# Shaping a nanobody against a 2Fe-2S ferredoxin

Target, a 2Fe-2S ferredoxin from an unclassified Variovorax: MPIVHVTLPSGKPTELEVEAGSTFMRAAVDAATDGIIGECGGAAMCGTCHVLVHADWLSRLPGMSQNEDELLDCTAAARQPNSRLGCQLRITADLDGLQLTLPDRQR

Starting nanobody: QVQLVESGGGLVQAGGSLRLSCAASGFTVRDNNMYWYRQAPGKEREWVAAILTYGGRTEYADSVKGRFTISRDNAKNTVYLQMNSLKPEDTAVYYCYVMLRRSYWGQGTQVTVSA

Predicted starting complex, target first:
């Protein structure tokens, strides 16, 4: 089962087990992870699952859709070059060890 | 190979100050979140402070907020923990920590705060 390394908004590091094929947002919401709201349930309509992807992992992720790109400009925490939406990050076995930092707010 | 080496621990009276250093090799501190943990005798290892790549942010456990400061020197590839207003409850082994593809810990440095 893939492990995602997550730095919480508090700065505390944690590990999240994500079933292969599931999204980061789904796993984080199910685990009640601090710093992920997922208000729209993964429909990519709300931007409350904003994550920051460690530079070593960016090229391994699928490209973002126009919808994700537009929502990232509206997130509560300012968009960064390494911003993604957690509902758009499907965790496969080759992403075991993925490193994410949660921004200080989602709303 | 990844290595973290802590130094700067010692014996200090309550109210005193110490600065811990964590010399890193095998990766770049500038590009990675870095953390301090501590472990008091008979207690579990607890998170103390973080220095993040995101926004240059530093974050602290409530028990040390306002007294401890984490910083880094990228030229020396070293992370610091400045500990001020030390209390006997701060007595612990202090560990530097990084999450790369797996977790890496230093061997720790002992801090002892006498009444």
């Amino acid at each position: 089962m893939p492990i995602v390394h997550v730095t919480l908004p508090s700065g505390k590091p944690t590990e999240l087990e994500v079933e292969a094929g599931s999204t980061f947002m789904r796993a984080a919401v199910d685990a009640a992870t601090d710093g992920i709201i997922g208000e729209c349930g993964g429909a990519a309509m709300c931007g409350t699952c904003h994550v920051l992807v460690h530079a070593d992992w960016l090229s391994r992720l699928p490209g973002m859709s126009q919808n994700e790109d537009e929502l990232l400009d509206c997130t509560a925490a300012a968009r960064q070059p390494n911003s993604r939406l957690g509902c758009q990050l499907r965790i496969t076995a080759d992403l075991d060890g993925l490193q994410l930092t949660l921004p200080d707010r989602q709303r | 190979q990844v290595q973290l080496v802590e130094s700067g621990g010692g014996l200090v009276q309550a109210g005193g100050s110490l600065r811990l250093s964590c010399a890193a090799s095998g990766f770049t501190v500038r590009d990675n979140n870095m953390y301090w943990y501590r472990q008091a005798p008979g207690k579990e290892r607890e998170w103390v402070a973080a220095i993040l790549t995101y926004g240059g942010r530093t974050e602290y456990a409530d028990s040390v907020k306002g007294r401890f400061t984490i910083s880094r020197d990228n030229a020396k590839n070293t992370v610091y923990l400045q500990m001020n207003s030390l209390k006997p409850e701060d007595t612990a082994v202090y560990y530097c920590y990084v999450m790369l593809r797996r977790s890496y810990w230093g061997q720790g440095t002992q801090v002892t705060v006498s009444a």

The site spans the target's strands around Thr7, Pro13 and Thr101, neighbouring loops, and a helix bearing Asp56, Trp57 and Arg60. The nanobody meets it with three binding loops, CDR1 to CDR3, and part of its framework. Numbering runs sequentially along each chain and follows no antibody scheme.

Every structure and binding verdict here comes from computation, and none from measurement. Each round mutates the template, meaning the best nanobody so far.

## CDR2 and the loops facing the helix

Q: Round 1 changes Tyr54 to Trp and Glu59 to Ser. Tyr54 lies against target Leu52, Thr101 and Pro103 and hydrogen-bonds to Asp104, while Glu59 rests on target Ser10 and Gly11. In your opinion, does affinity go up or down?

A: Down, sharply, in the prediction, so the template stays. The model cannot place this variant reliably, which leaves no contacts to explain the loss.

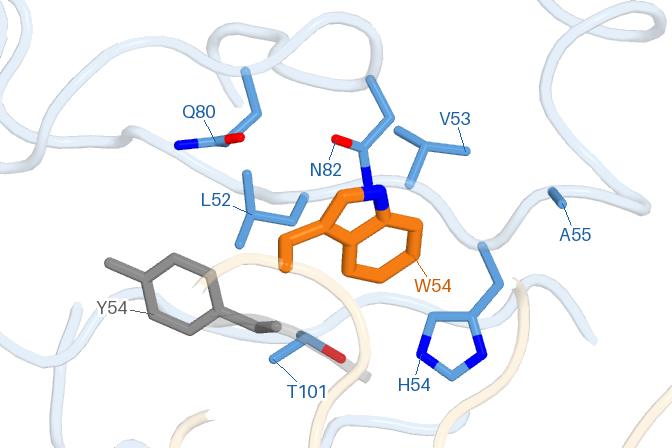
Tyr54 to Trp near target Leu52, Gln80 and Thr101, with the old side chain gray, the new one orange and target residues blue. In every panel, a dashed line is a polar contact in that particular model; the description keeps to bonds found in a majority of the models.

Q: Round 2 changes Asp31 to Arg and Met99 to Val. Asp31 has a backbone hydrogen bond to target His54; Met99 has one to target Gln99 and touches His5 and Pro13. Is the pair affinity-enhancing, affinity-reducing or affinity-neutral?

A: Affinity-enhancing, as modelled, and both mutations enter the template. Arg31 forms a salt bridge with target Asp56, while Val99 keeps the backbone bond and sits against target His5 and Gln99. Replacing a negative charge with a positive one near an aspartate plausibly helps, though valine may contribute.

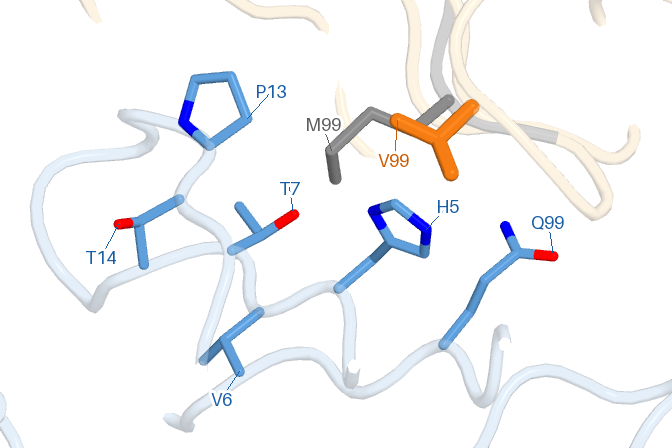
Met99 to Val beside target His5, Pro13 and Gln99.

Q: Round 3 changes Ala50 to His and Arg57 to Asp. Ala50 sits on target Gly11, and Arg57 hydrogen-bonds to the backbone of target Pro9. Does complementarity improve?

A: No, predicted binding worsens greatly, and the template stands. No dependable pose emerges. Histidine may crowd the target's glycine, and an aspartate side chain cannot donate a hydrogen bond as arginine does.

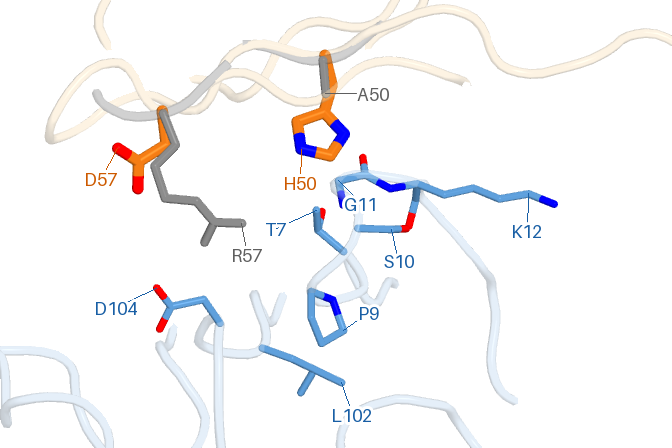
Ala50 to His and Arg57 to Asp, laid onto the template's pose near target Pro9, Gly11 and Asp104.

Q: Round 4 changes Ala50, on target Gly11, to Leu, and Ser103, which grazes target His5 and Glu15, to Thr. Is this expected to enhance or reduce affinity?

A: It is expected to reduce it greatly, and neither mutation is kept. The variant's placement is again uncertain. Two losses involving larger residues at 50 suggest limited room, although each includes another mutation.

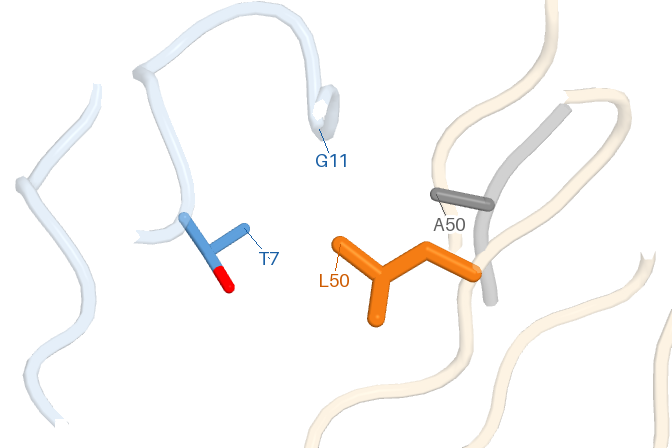
Ala50 to Leu beside target Thr7 and Gly11.

Q: Round 5 changes Tyr54 to Trp and Leu100 to Arg. Tyr54 now contacts target Leu52, Gln80, Thr101 and Pro103, while Leu100 only brushes target Gly97 and Gln99. Better binder, worse binder or equivalent?

A: A better predicted binder, and the new template. Trp54 covers target Leu52, Gln80, Pro103 and Asp104. Arg100 forms a salt bridge with target Asp56, and the nanobody's Arg101 gains a backbone bond to target Gln99. Either mutation could supply the gain. Trp54 also features in round 1, so the accompanying sequence evidently matters.

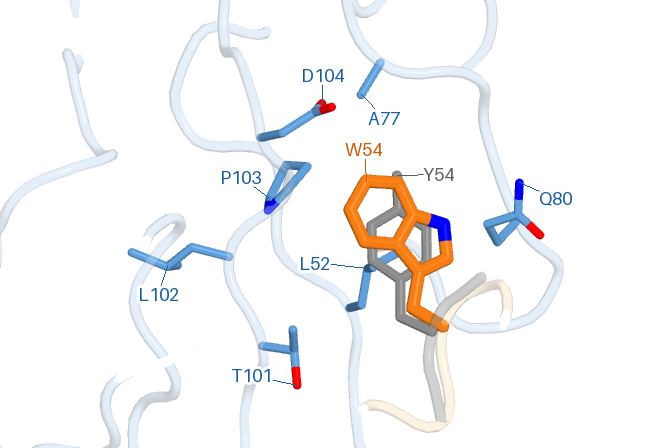
Tyr54 to Trp among target Leu52, Gln80, Pro103 and Asp104.

## Around the CDR3 arginines

Q: Round 6 changes Arg31 to Ser and Arg100 to Thr. In this template, Arg31 has a backbone bond to target His54, and Arg100 pairs with target Asp56. Which way would you say affinity moves?

A: Far down, by prediction, so both arginines stay. Ser31 keeps the backbone bond, but Thr100 merely skims target Gln99. The nanobody's Arg101 also loses its hold on target Trp57 and Gln99, suggesting a disturbance that spreads along CDR3.

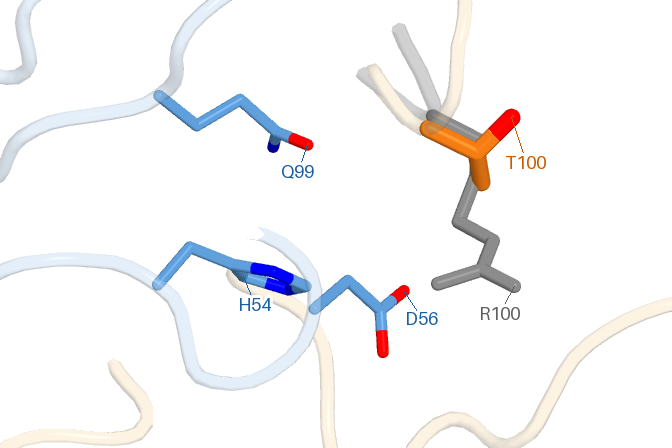
Arg100 to Thr near target His54, Asp56 and Gln99.

Q: Round 7 changes Glu59, resting on target Ser10 and Gly11, to Asp, and Arg100, paired with target Asp56, to Asn. Would you categorise this as enhancing, reducing or neutral?

A: About neutral for computed affinity, and the template is unchanged. Asp59 keeps the same contacts. Asn100 gives up the salt bridge, while the nanobody's Ser103 gains a hydrogen bond to target Glu15. The bridge therefore seems dispensable here, perhaps because the new bond compensates.

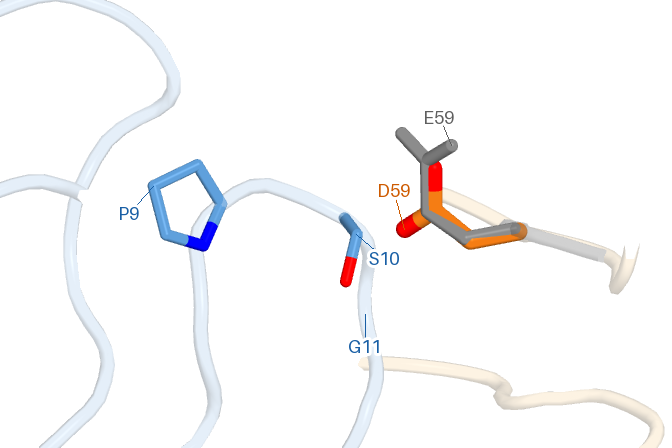
Glu59 to Asp beside target Pro9, Ser10 and Gly11.

Q: Round 8 changes Arg101 to His and Arg102 to Leu. Arg101 makes backbone bonds to target His5 and Gln99 and leans on Trp57, close to the positive Arg60. Arg102 hardly reaches target His5. Does the fit improve?

A: No, modelled binding is much worse, and the pair is dropped. His101 still touches target Trp57 but lacks both backbone bonds, Leu102 finds no lasting partner, and the nanobody's Trp54 loses target Asp104. The arginines may support a loop shape that allows those bonds.

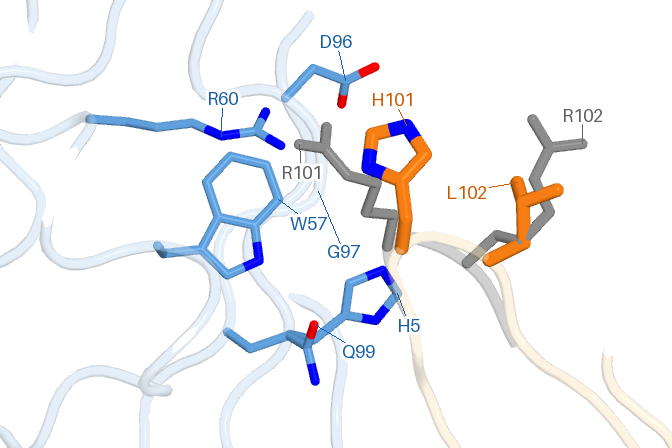
Arg101 to His and Arg102 to Leu near target His5, Trp57, Arg60 and Gln99.

Q: Round 9 changes Glu59, against target Ser10 and Gly11, to Ser, and Ser103, in faint contact with target His5 and Glu15, to Arg. Should we expect enhanced or reduced affinity?

A: Enhanced affinity is expected, and this becomes the template. Ser59 hydrogen-bonds to the backbone of target Ser10, and Arg103 lies along target Glu15 in a salt bridge. The nanobody's Arg31 regains its bridge to target Asp56, though Trp54 loses target Asp104 and Arg57 its bond to target Pro9. The new polar contacts probably outweigh these losses, but neither mutation is tested alone.

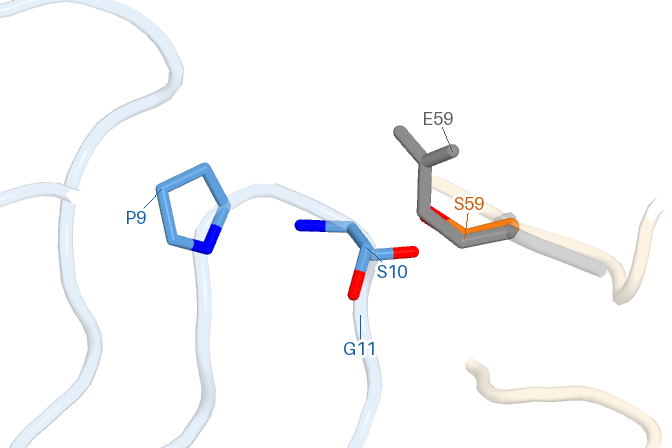
Glu59 to Ser beside target Pro9, Ser10 and Gly11.

Q: Round 10 changes Ala50, on target Gly11, to Val, and Arg100, bridged to target Asp56, to Tyr. How do you rate the binder: better, worse or equivalent?

A: Far worse in the model, so the template holds. Val50 still meets target Gly11, but the nanobody's Ser59 loses its bond to target Ser10, and Tyr100 only grazes target Asp56 and Gln99. Extra bulk at 50 may compound the loss of the bridge.

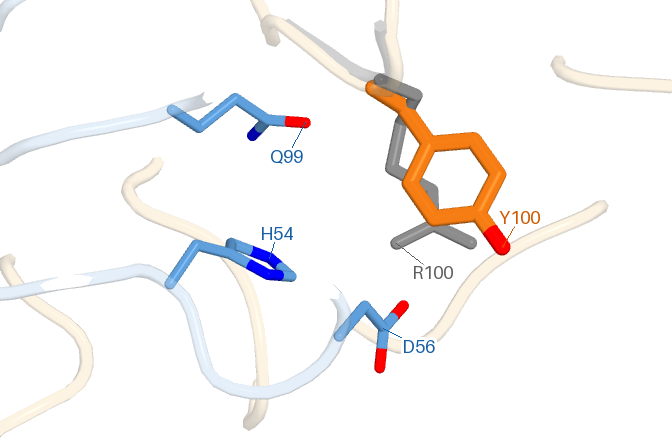
Arg100 to Tyr near target His54, Asp56 and Gln99.

## CDR1 and its neighbours

Q: Round 11 changes Arg31 to Lys and Arg57 to Met. Arg31 has a backbone bond to target His54 and a bridge to Asp56, while Arg57 just reaches target Asp104. Do you think affinity rises or falls?

A: It is predicted to fall steeply, and neither mutation carries forward. Lys31 keeps only the backbone bond, and Met57 makes no steady contact. Lysine may lack the reach of arginine, though the charge lost at 57 could also matter.

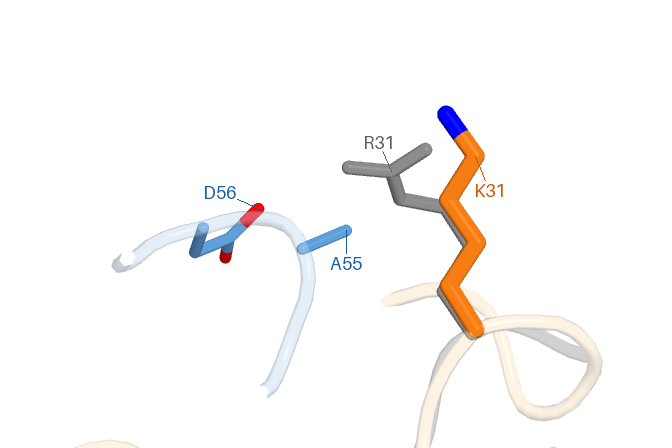
Arg31 to Lys beside target Ala55 and Asp56.

Q: Round 12 changes Arg31 to Asp and Asn32 to Tyr. Both old residues hydrogen-bond to target His54, and Arg31 also pairs with target Asp56. Which category fits: enhancing, reducing or neutral?

A: Strongly affinity-reducing, as computed, and the template remains. There is no trustworthy pose to inspect. Asp31 may repel target Asp56, but the starting design accommodates it, so the bulky Tyr32 is also suspect.

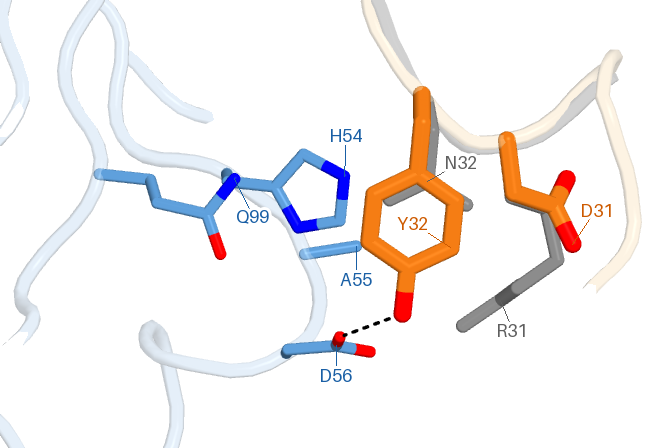
Arg31 to Asp and Asn32 to Tyr near target His54, Asp56 and Gln99.

Q: Round 13 changes Asn33, which hydrogen-bonds to target Thr7 and Thr101, to Gly, and Arg100, the partner of target Asp56, to Tyr. Do the surfaces match better?

A: No, predicted binding is far weaker, and the variant is set aside. Its position on the target is unresolved. Glycine has no side chain to link the threonines, which may add to any cost of replacing Arg100.

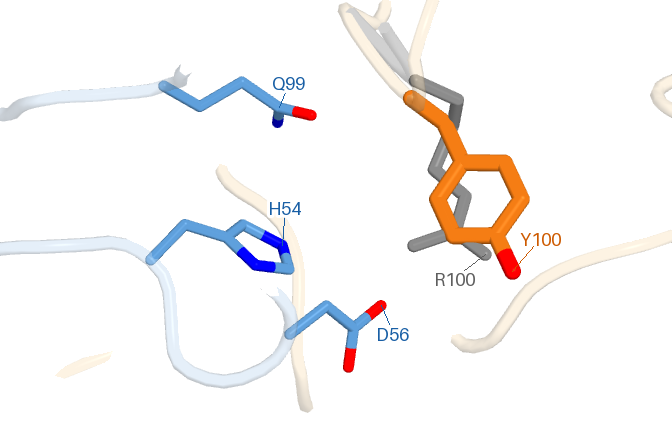
Arg100 to Tyr, laid onto the template's pose near target His54, Asp56 and Gln99.

Q: Round 14 changes Asn33, bonded to target Thr7 and Thr101, to Tyr, and Tyr97, lying against target Pro13, to Asp. Is the expected effect enhancing or reducing?

A: A large reduction in affinity is expected, and the template stays. No convincing bound arrangement appears. Tyrosine may be too large for the spot between the threonines, while aspartate is probably a poor substitute for a ring against proline.

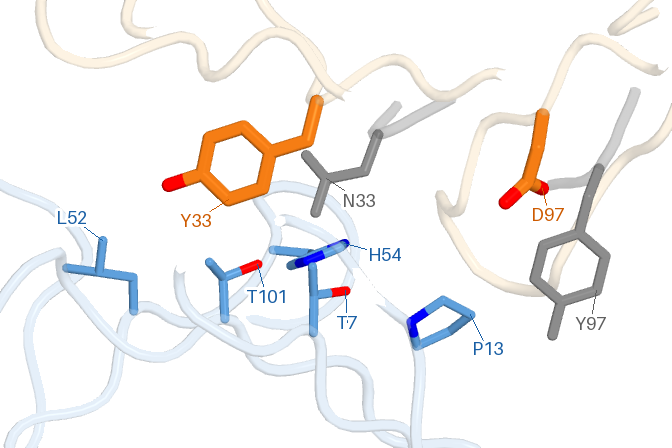
Asn33 to Tyr and Tyr97 to Asp near target Thr7, Pro13 and Thr101.

## The edge by target Trp57

Q: Round 15 changes Arg101 to Asn and Arg102 to Asp. Arg101 rests on target Trp57 near Arg60, with backbone bonds to target His5 and Gln99; Arg102 brushes target His5. Is the binder better, worse or equivalent?

A: Much worse, by prediction, so the arginines are retained. Asn101 scarcely meets target Gln99 and Asp102 has no stable contact, although the nanobody's Arg103 gains contact with target His5. Losing both the packing and the backbone bonds at 101 is a plausible cause.

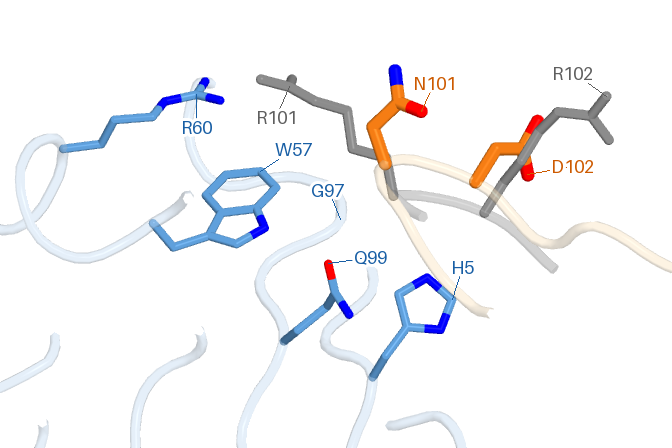
Arg101 to Asn and Arg102 to Asp near target His5, Trp57 and Gln99.

Q: Round 16 changes Tyr35 to Phe and Arg101 to Phe. Tyr35 hydrogen-bonds to target Thr7 and touches Pro13, while Arg101 engages target His5, Trp57 and Gln99. What is your view: affinity up or down?

A: Down, in the model, and the template is kept. Phe35 touches target Thr7 and Pro13 without the hydrogen bond. Phe101 lies against target Asp56 and Trp57, keeping the backbone bond to Gln99 but not to His5, and the nanobody's Arg31 loses its salt bridge. The added packing apparently fails to repay the lost polar contacts.

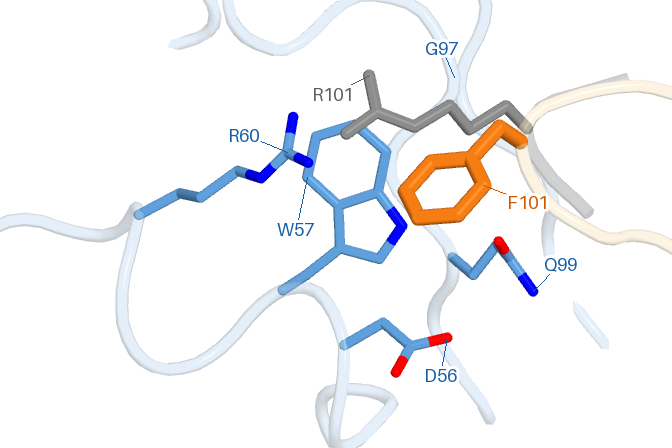
Arg101 to Phe beside target Asp56, Trp57, Arg60 and Gln99.

## The whole interface

The best design comes from round 9 and is predicted to bind far better than the start. It carries Asp31 to Arg, Tyr54 to Trp, Glu59 to Ser, Met99 to Val, Leu100 to Arg and Ser103 to Arg.

Final nanobody: QVQLVESGGGLVQAGGSLRLSCAASGFTVRRNNMYWYRQAPGKEREWVAAILTWGGRTSYADSVKGRFTISRDNAKNTVYLQMNSLKPEDTAVYYCYVVRRRRYWGQGTQVTVSA

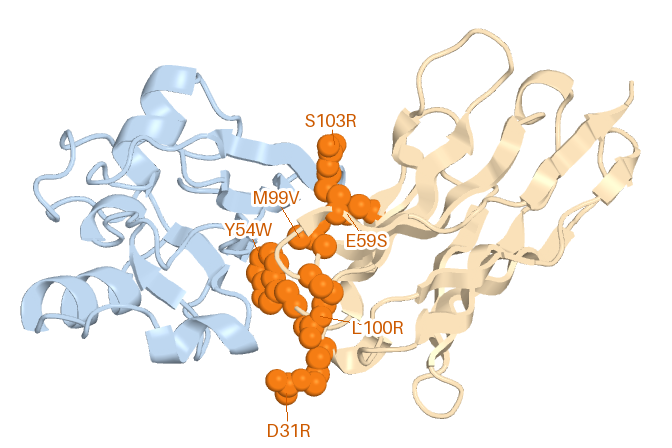
The final complex, with the target pale blue, the nanobody pale orange and side chains that differ from the start as orange spheres.

The predictions favor keeping the nanobody's aromatic Tyr35, Tyr37, Trp47 and Tyr97 around target Pro13, with Asn32 bonding to target His54 and Asn33 to target Thr7 and Thr101. In CDR2, they favor a small Ala50 over target Gly11 and, in this sequence, Trp54 against target Leu52 and Pro103 and Ser59 beside target Ser10.

They also favor arginines facing the target's acids: positions 31 and 100 toward Asp56, and 103 toward Glu15, although Asn100 is tolerated in one pairing. The nanobody's Val99 and Arg101 supply backbone bonds to target Gln99, and Arg101 rests on target Trp57 despite the nearby positive charge.

The changes to avoid, on these predictions, are added bulk at 32 or 50 and replacement of Arg31, Asn33, Arg57 or the Arg101 and Arg102 pair. Because every round combines two mutations, each single-position preference remains an inference.